A binder for this site has to handle charge and grease side by side. The target, a DUF7674 domain-containing protein from Pedobacter, presents helices on which lysines and arginines sit close to exposed leucines, bordered by a loop with acidic neighbours and backbone groups available for hydrogen bonding.

The target sequence: MNNKEFIKILINAFPEIKEDVLDEDNDGLITLQIGYFKRFAQKAIDENNSGKIKKCFKFIDDTIGKVDSRLENAIYLSFLRKLDFDKNPNAKKILSKKMLLAKNDLDRYDTSSGTNDKLNKFLNDL

The starting design, a helical minibinder of 87 residues: MLFFLALYLAVPLYFDEKSEEGQKVVEFFEDILYRAEGDEEKFAEEFKKLSKKQGKSMPSLIKKLENFMKFVMENPDKFEKFLEKFQ

All structures and outcomes here were computed, not measured in an experiment. Each variant was made from the best design up to that point, called the current lead, and compared with it.

## Variant 1: Q23->D + Y34->L

On the binder's second helix, Q23 hydrogen-bonded to target R39, while Y34 touched target N3, I30, R70 and A74. Against the target, this form was predicted to perform better than the starting design, and it became the current lead.

The binder shifted. D23 formed salt bridges with target K38, R39 and K82, and L34 settled against target N73, A74 and L77. Binder E17 and K18 also paired with target R81 and D84, respectively. An acid plausibly suits that basic cluster, and leucine the partly nonpolar patch, but neither change was tested alone.

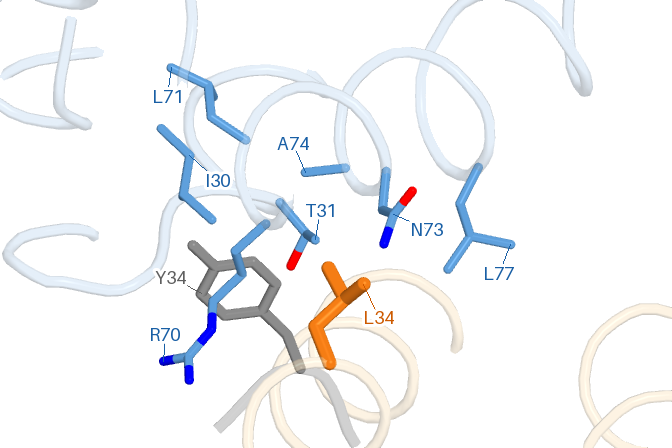
Y34->L, with the old side chain gray, the new one orange and target residues, including R70, N73, A74 and L77, blue. Each close-up shows one of several predicted models, with close polar atoms joined by dashes; the text goes by what most predictions agree on, which may be fewer bonds.

## Variant 2: L9->E + E17->R

Binder L9, in the first helix, had no steady partner, while the loop residue E17 paired with target R81 and leaned on target K82. Think of this pair as a downgrade to predicted binding; it was not kept.

E9 reached target T115, but R17 held on to nothing. Reversing a charge beside two basic target residues was a likely cost, though E9 may have contributed.

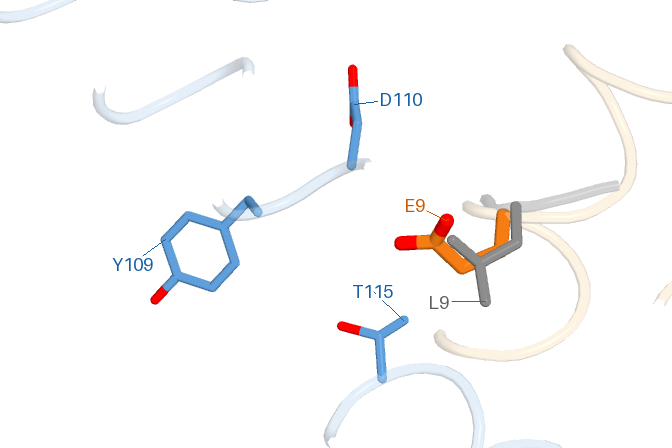
L9->E near target Y109, D110 and T115, with the old binder laid onto the new pose.

## Variant 3: L50->A

L50, in the binder's third helix, rested on L29 in the target's loop. The computed verdict on alanine was strongly detrimental, so leucine stayed.

A50 only grazed target L29, and binder M58 lost its contact with target L32. The larger side chain probably supported the packing in this corner, perhaps within the binder as much as across the interface.

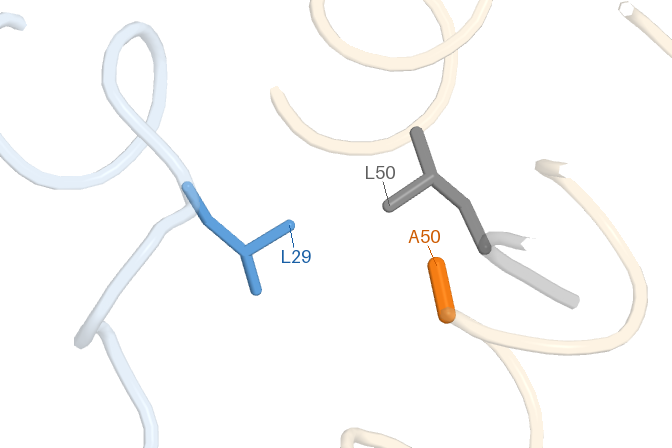
L50->A beside target L29.

## Variant 4: Y8->L + E20->L + E30->Q + L50->R

Binder Y8, E20 and L50 touched target L77, R39 and L29, respectively. Binder E30 bridged target R81 and K82, hydrogen-bonded to S78 and lay against T31 and L77. This form was predicted to perform far worse than the current lead and was dropped.

It had no reliable bound arrangement from which to read new contacts. Neutralizing E30 and putting arginine beside a target leucine were both plausible liabilities, but the four changes could not be separated.

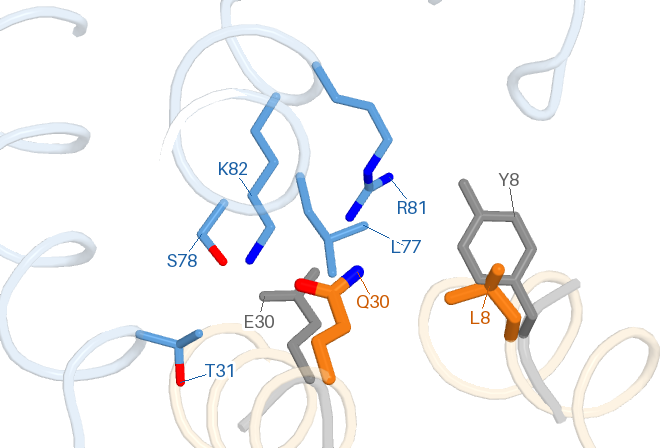
E30->Q and Y8->L laid onto the earlier pose, near target L77, S78, R81 and K82.

## Variant 5: L9->E + D23->P

Binder L9 lacked a steady contact, whereas D23 engaged target K38, R39 and K82. This combination amounted to a large downgrade in predicted binding and was discarded.

The binder could not be placed with confidence. Proline removes the charge and tends to disrupt a helix, making position 23 the likelier culprit.

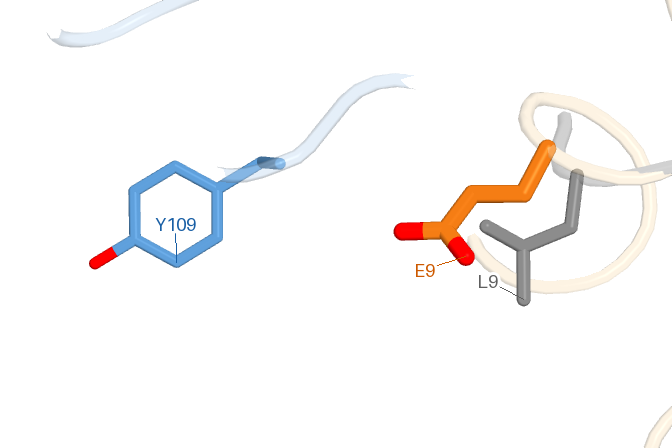
L9->E laid onto the earlier pose, near target Y109.

## Variant 6: L13->K + E17->S + D23->E + F82->L

Binder E17 and D23 both formed salt bridges to the target's basic cluster; L13 and F82, in the first and fifth helices, had no regular partners. The modelled verdict was detrimental, and the current lead stood.

K13 met target N116 and L82 met target F122, but S17 lost touch. E23 kept target K38 and R39 without K82, and binder K18 let go of target D84. The new peripheral contacts apparently did not repay a thinner network of charge pairs.

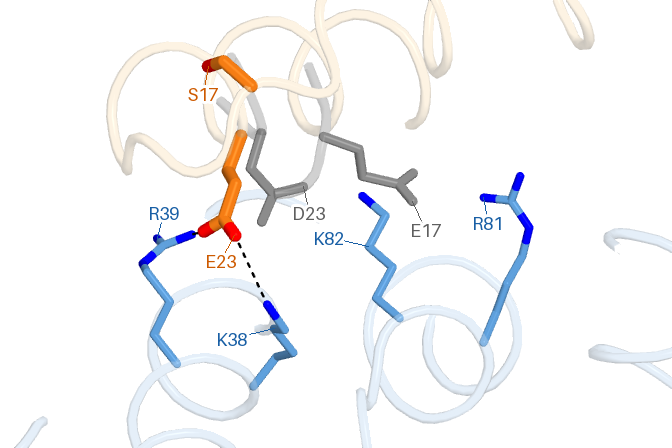
D23->E and E17->S with target K38, R39, R81 and K82.

## Variant 7: S57->L

S57, in the binder's third helix, touched and hydrogen-bonded to target D25. The leucine form was predicted to perform on a par with the current lead and was not adopted.

L57 still lay against target D25 without the hydrogen bond, suggesting that the bond was worth little or that packing made up for it.

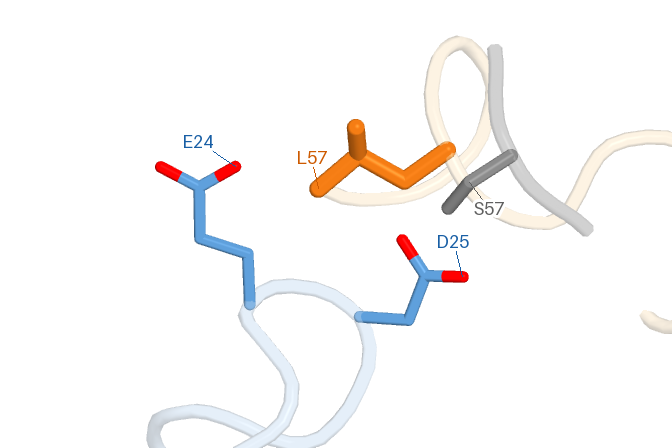
S57->L beside target E24 and D25.

## Variant 8: Q54->Y

On the same binder helix, Q54 rested against target L29. Think of tyrosine here as an upgrade to predicted binding; this variant became the current lead.

Y54 kept that contact and added a hydrogen bond to the backbone of target D27, while binder L50 came off target L29. Tyrosine probably suits this loop because its ring can cover a leucine while its hydroxyl reaches the backbone.

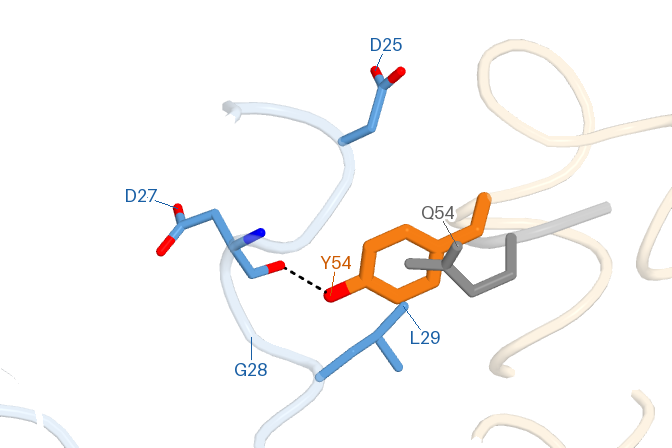
Q54->Y with target D25, D27, G28 and L29.

## Variant 9: D31->Q + F82->L

D31, in the binder's second helix, touched target L29 and hydrogen-bonded to target T31 and the I30 backbone. Binder F82 had no steady contact. The computed verdict was strongly detrimental, and neither change was kept.

Q31 preserved those interactions and added a bond to the backbone of target T31, while L82 reached target L119. The contacts did not explain the loss.

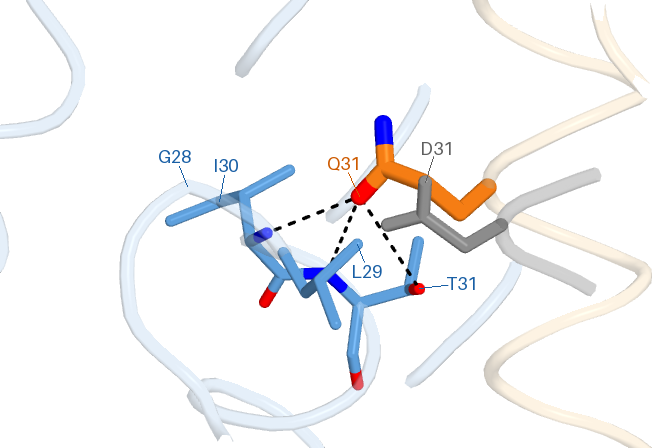
D31->Q with target G28, L29, I30 and T31.

## Variant 10: L9->V + L34->S + Y54->K + M58->L

Binder L9 by now touched target L119, and L34 covered target N73, A74 and L77. Binder Y54 held target D27 and L29, and M58 met target L32. Against the target, this form was predicted to do far worse than the current lead, which remained in place.

The binder moved. V9 kept its partner and L58 found target D25 and L29, but S34 only brushed target R70, and K54 lost contact. Salt bridges to target R81 and K82 were also lost. Giving up two nonpolar surfaces, at binder positions 34 and 54, may have unseated the interface.

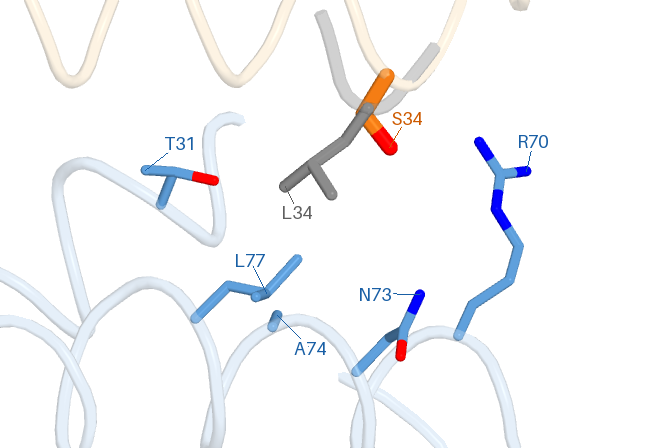
L34->S with target R70, N73, A74 and L77.

## Variant 11: E27->D + L34->F

Binder E27 lay across target T31 and L32 and paired with R39; two helical turns along, L34 sat on target N73, A74 and L77. Consider this a large downgrade to expected binding; it was set aside.

No dependable pose emerged. Aspartate offers less carbon for packing, and a rigid phenyl ring may fit poorly where leucine sat, so either could have been responsible.

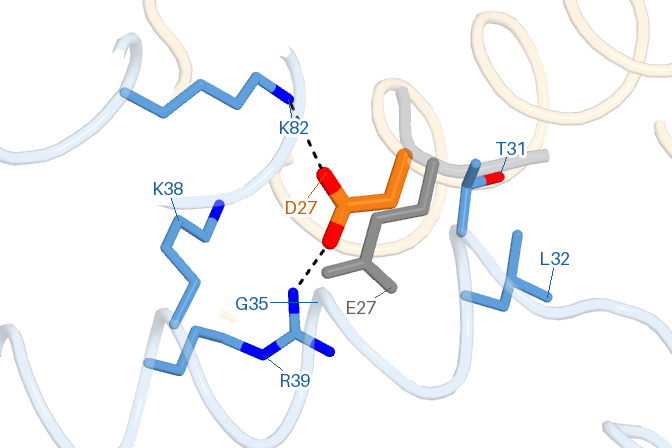
E27->D with target T31, L32, G35 and R39.

## Variant 12: D23->Y

Binder D23 formed salt bridges with target K38, R39 and K82. The predicted verdict on tyrosine was strongly detrimental, and aspartate stayed.

This single change left the binder without a convincing placement. A bulky neutral ring probably cannot stand in for a compact acid among those positive charges.

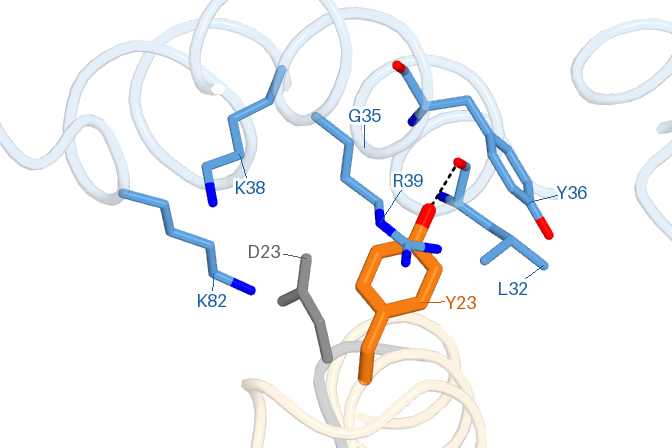
D23->Y with target Y36, K38, R39 and K82.

## Variant 13: E20->D + E27->Q + F28->L + E30->Q

All four positions lay on the binder's second helix. E20 and E27 contacted target R39, F28 touched target L29, and E30 bridged target R81 and K82. This form fared far worse than the current lead in the prediction and was dropped.

Its bound position was uncertain. E30->Q had also appeared in variant 4, which hinted that this charge matters, though neither variant isolated it.

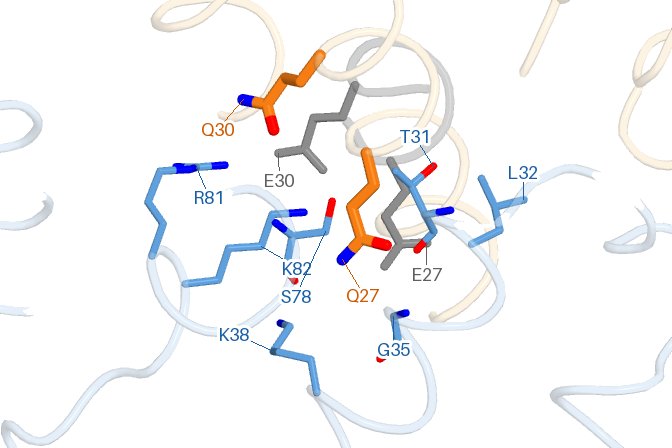
E27->Q and E30->Q laid onto the earlier pose, near target T31, L32, S78, R81 and K82.

## Variant 14: L9->M

Binder L9 leaned on L119, near the end of the target chain. Think of methionine as a neutral change for predicted binding; the current lead kept leucine.

M9 touched the same residue, with small adjustments elsewhere. One medium-sized nonpolar side chain seemed to serve as well as the other.

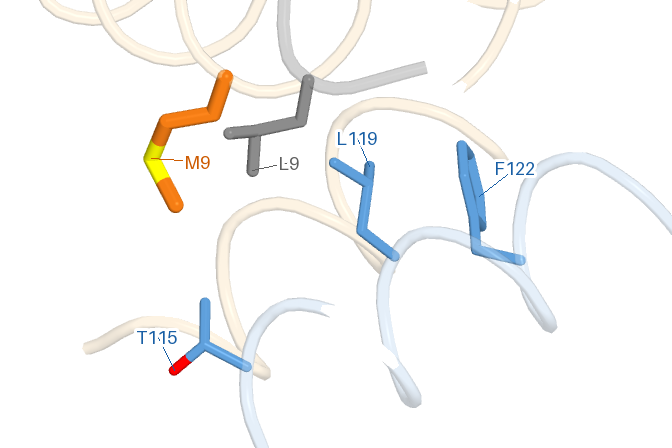
L9->M with target T115, L119 and F122.

## Variant 15: L5->E + S19->T + E27->L + F86->L

Binder L5, S19 and F86 had no steady partners, while E27 lay on target T31 and L32 and formed a salt bridge with R39. The computed verdict was beneficial, and all four changes entered the current lead.

L27 gave up the salt bridge but kept its backbone hydrogen bond to target T31 and spread over target T31, L32, G35 and S78. E5 hydrogen-bonded to target Y109, which binder Y8 now touched too. T19 and L86 made no lasting contact. Broader packing at position 27 and the new hold on target Y109 were both plausible sources of the gain.

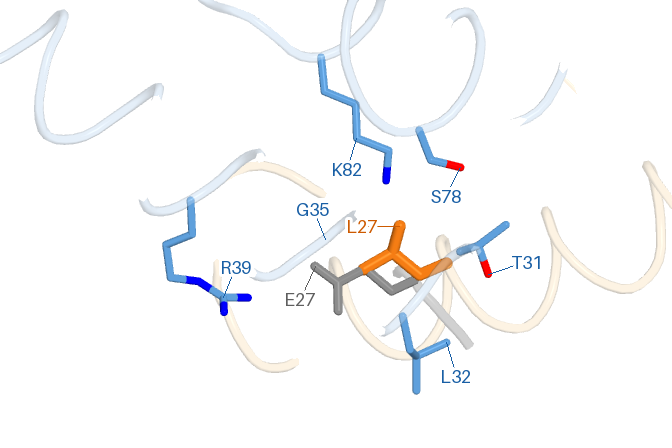
E27->L with target T31, L32, G35, R39 and S78.

## Variant 16: Y14->K + E20->P + D31->N + F82->H

Binder E20 touched target R39, and D31 hydrogen-bonded to target T31 and the backbones of I30 and T31. Binder Y14 and F82 had no regular contacts. Against the target, this form was predicted to perform worse than the current lead and was not kept.

N31 lost the backbone bonds and P20 lost target R39, while H82 met target F122 and K14 grazed target L123. Backbone amides may prefer a carboxylate partner, although the proline or the other changes could also account for the decline.

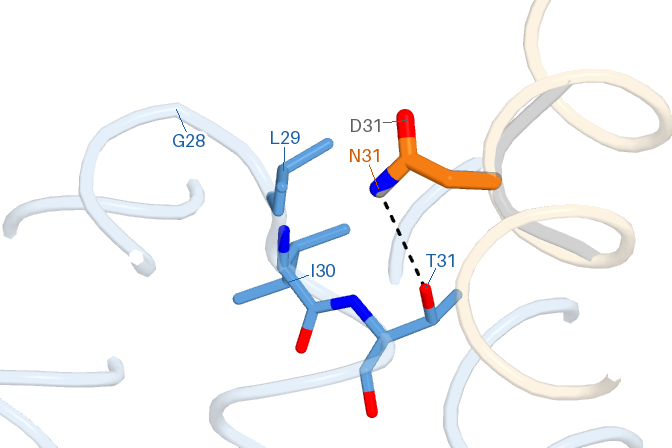
D31->N with target G28, L29, I30 and T31.

## Variant 17: D31->Q + M58->L

Binder D31 held target L29, I30 and T31, and the loop residue M58 lay on target L29 and L32. The pair amounted to a neutral change in modelled binding, leaving the current lead as it was.

Q31 kept the backbone hydrogen bonds, while L58 made only glancing contacts. Glutamine thus seemed tolerable here, which pointed to F82->L or the different surrounding sequence as the trouble in variant 9.

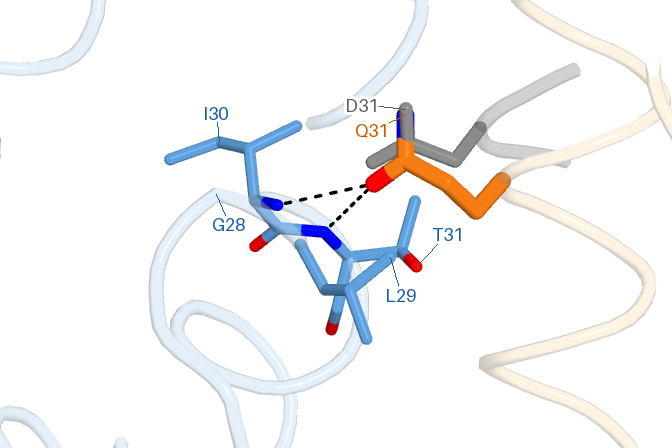
D31->Q beside target G28, L29, I30 and T31.

## Variant 18: A10->L

A10, in the binder's first helix, made no consistent contact with the target. The predicted verdict on leucine was detrimental, so alanine stayed.

L10 nestled against target L119, F122 and L123, but binder E20 and S57 lost target R39 and D25, respectively. The added bulk may have nudged the binder away from contacts elsewhere.

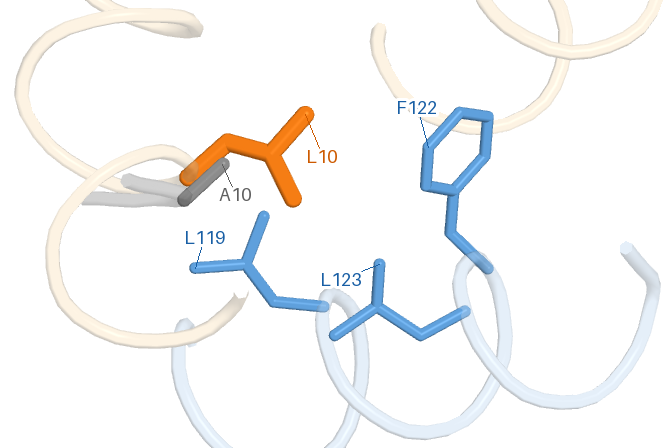
A10->L with target L119, F122 and L123.

## Variant 19: A10->R + K78->V + F79->H + K85->W

Neither binder A10 nor the three fifth-helix residues had a steady target partner. This form was predicted to perform far worse than the current lead and was discarded.

R10 touched target L123, V78 met target F122 and L126, and W85 reached target K118. H79 made no steady contact, and binder Y8 lost target Y109. These contacts hardly explained so large a drop; the binder's own packing may have suffered.

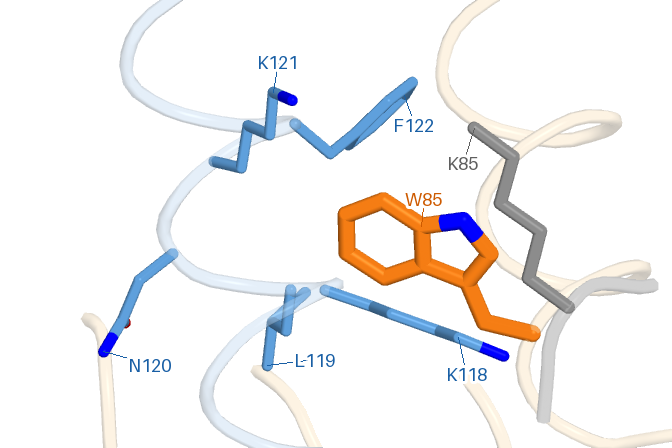
K85->W with target K118, L119 and F122.

## The resulting design

The best design overall was variant 15, which was predicted to bind far better than the start. It carried L5->E + S19->T + Q23->D + E27->L + Y34->L + Q54->Y + F86->L.

Its sequence: MLFFEALYLAVPLYFDEKTEEGDKVVLFFEDILLRAEGDEEKFAEEFKKLSKKYGKSMPSLIKKLENFMKFVMENPDKFEKFLEKLQ

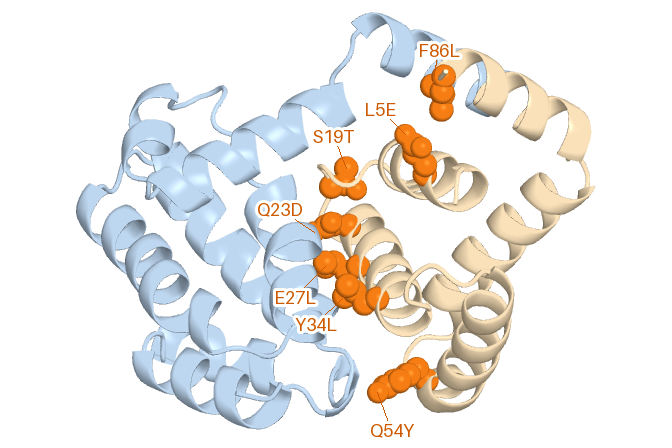
The whole final complex, with the target pale blue, the binder pale orange and the side chains that differ from the start as orange spheres.

The predictions favored a second helix that interleaves acids with nonpolar residues. Binder D23 and E30, helped by E17 in the preceding loop, supplied negative charge to target K38, R81 and K82, with the clearest evidence for aspartate at 23. Leucines at binder positions 27 and 34 covered the patches around target L32 and L77. Binder position 31 appeared to need a side chain that hydrogen-bonds to the backbone of target I30 and T31, as aspartate and glutamine did.

Around that helix, the predictions favored tyrosine at binder position 54 against the target's D27 to L29 loop, and leucine over alanine at binder position 50. Binder E5 and Y8 completed the interface at target Y109, although their individual worth was not isolated.

The same predictions argued against removing the acids at binder positions 17, 23 and 30, putting proline in the second helix, or trading L34 and Y54 for small polar or charged residues, though most of those changes came in combinations. They also gave no reason to chase contacts with target K118 to L126, since variants that added them fared worse.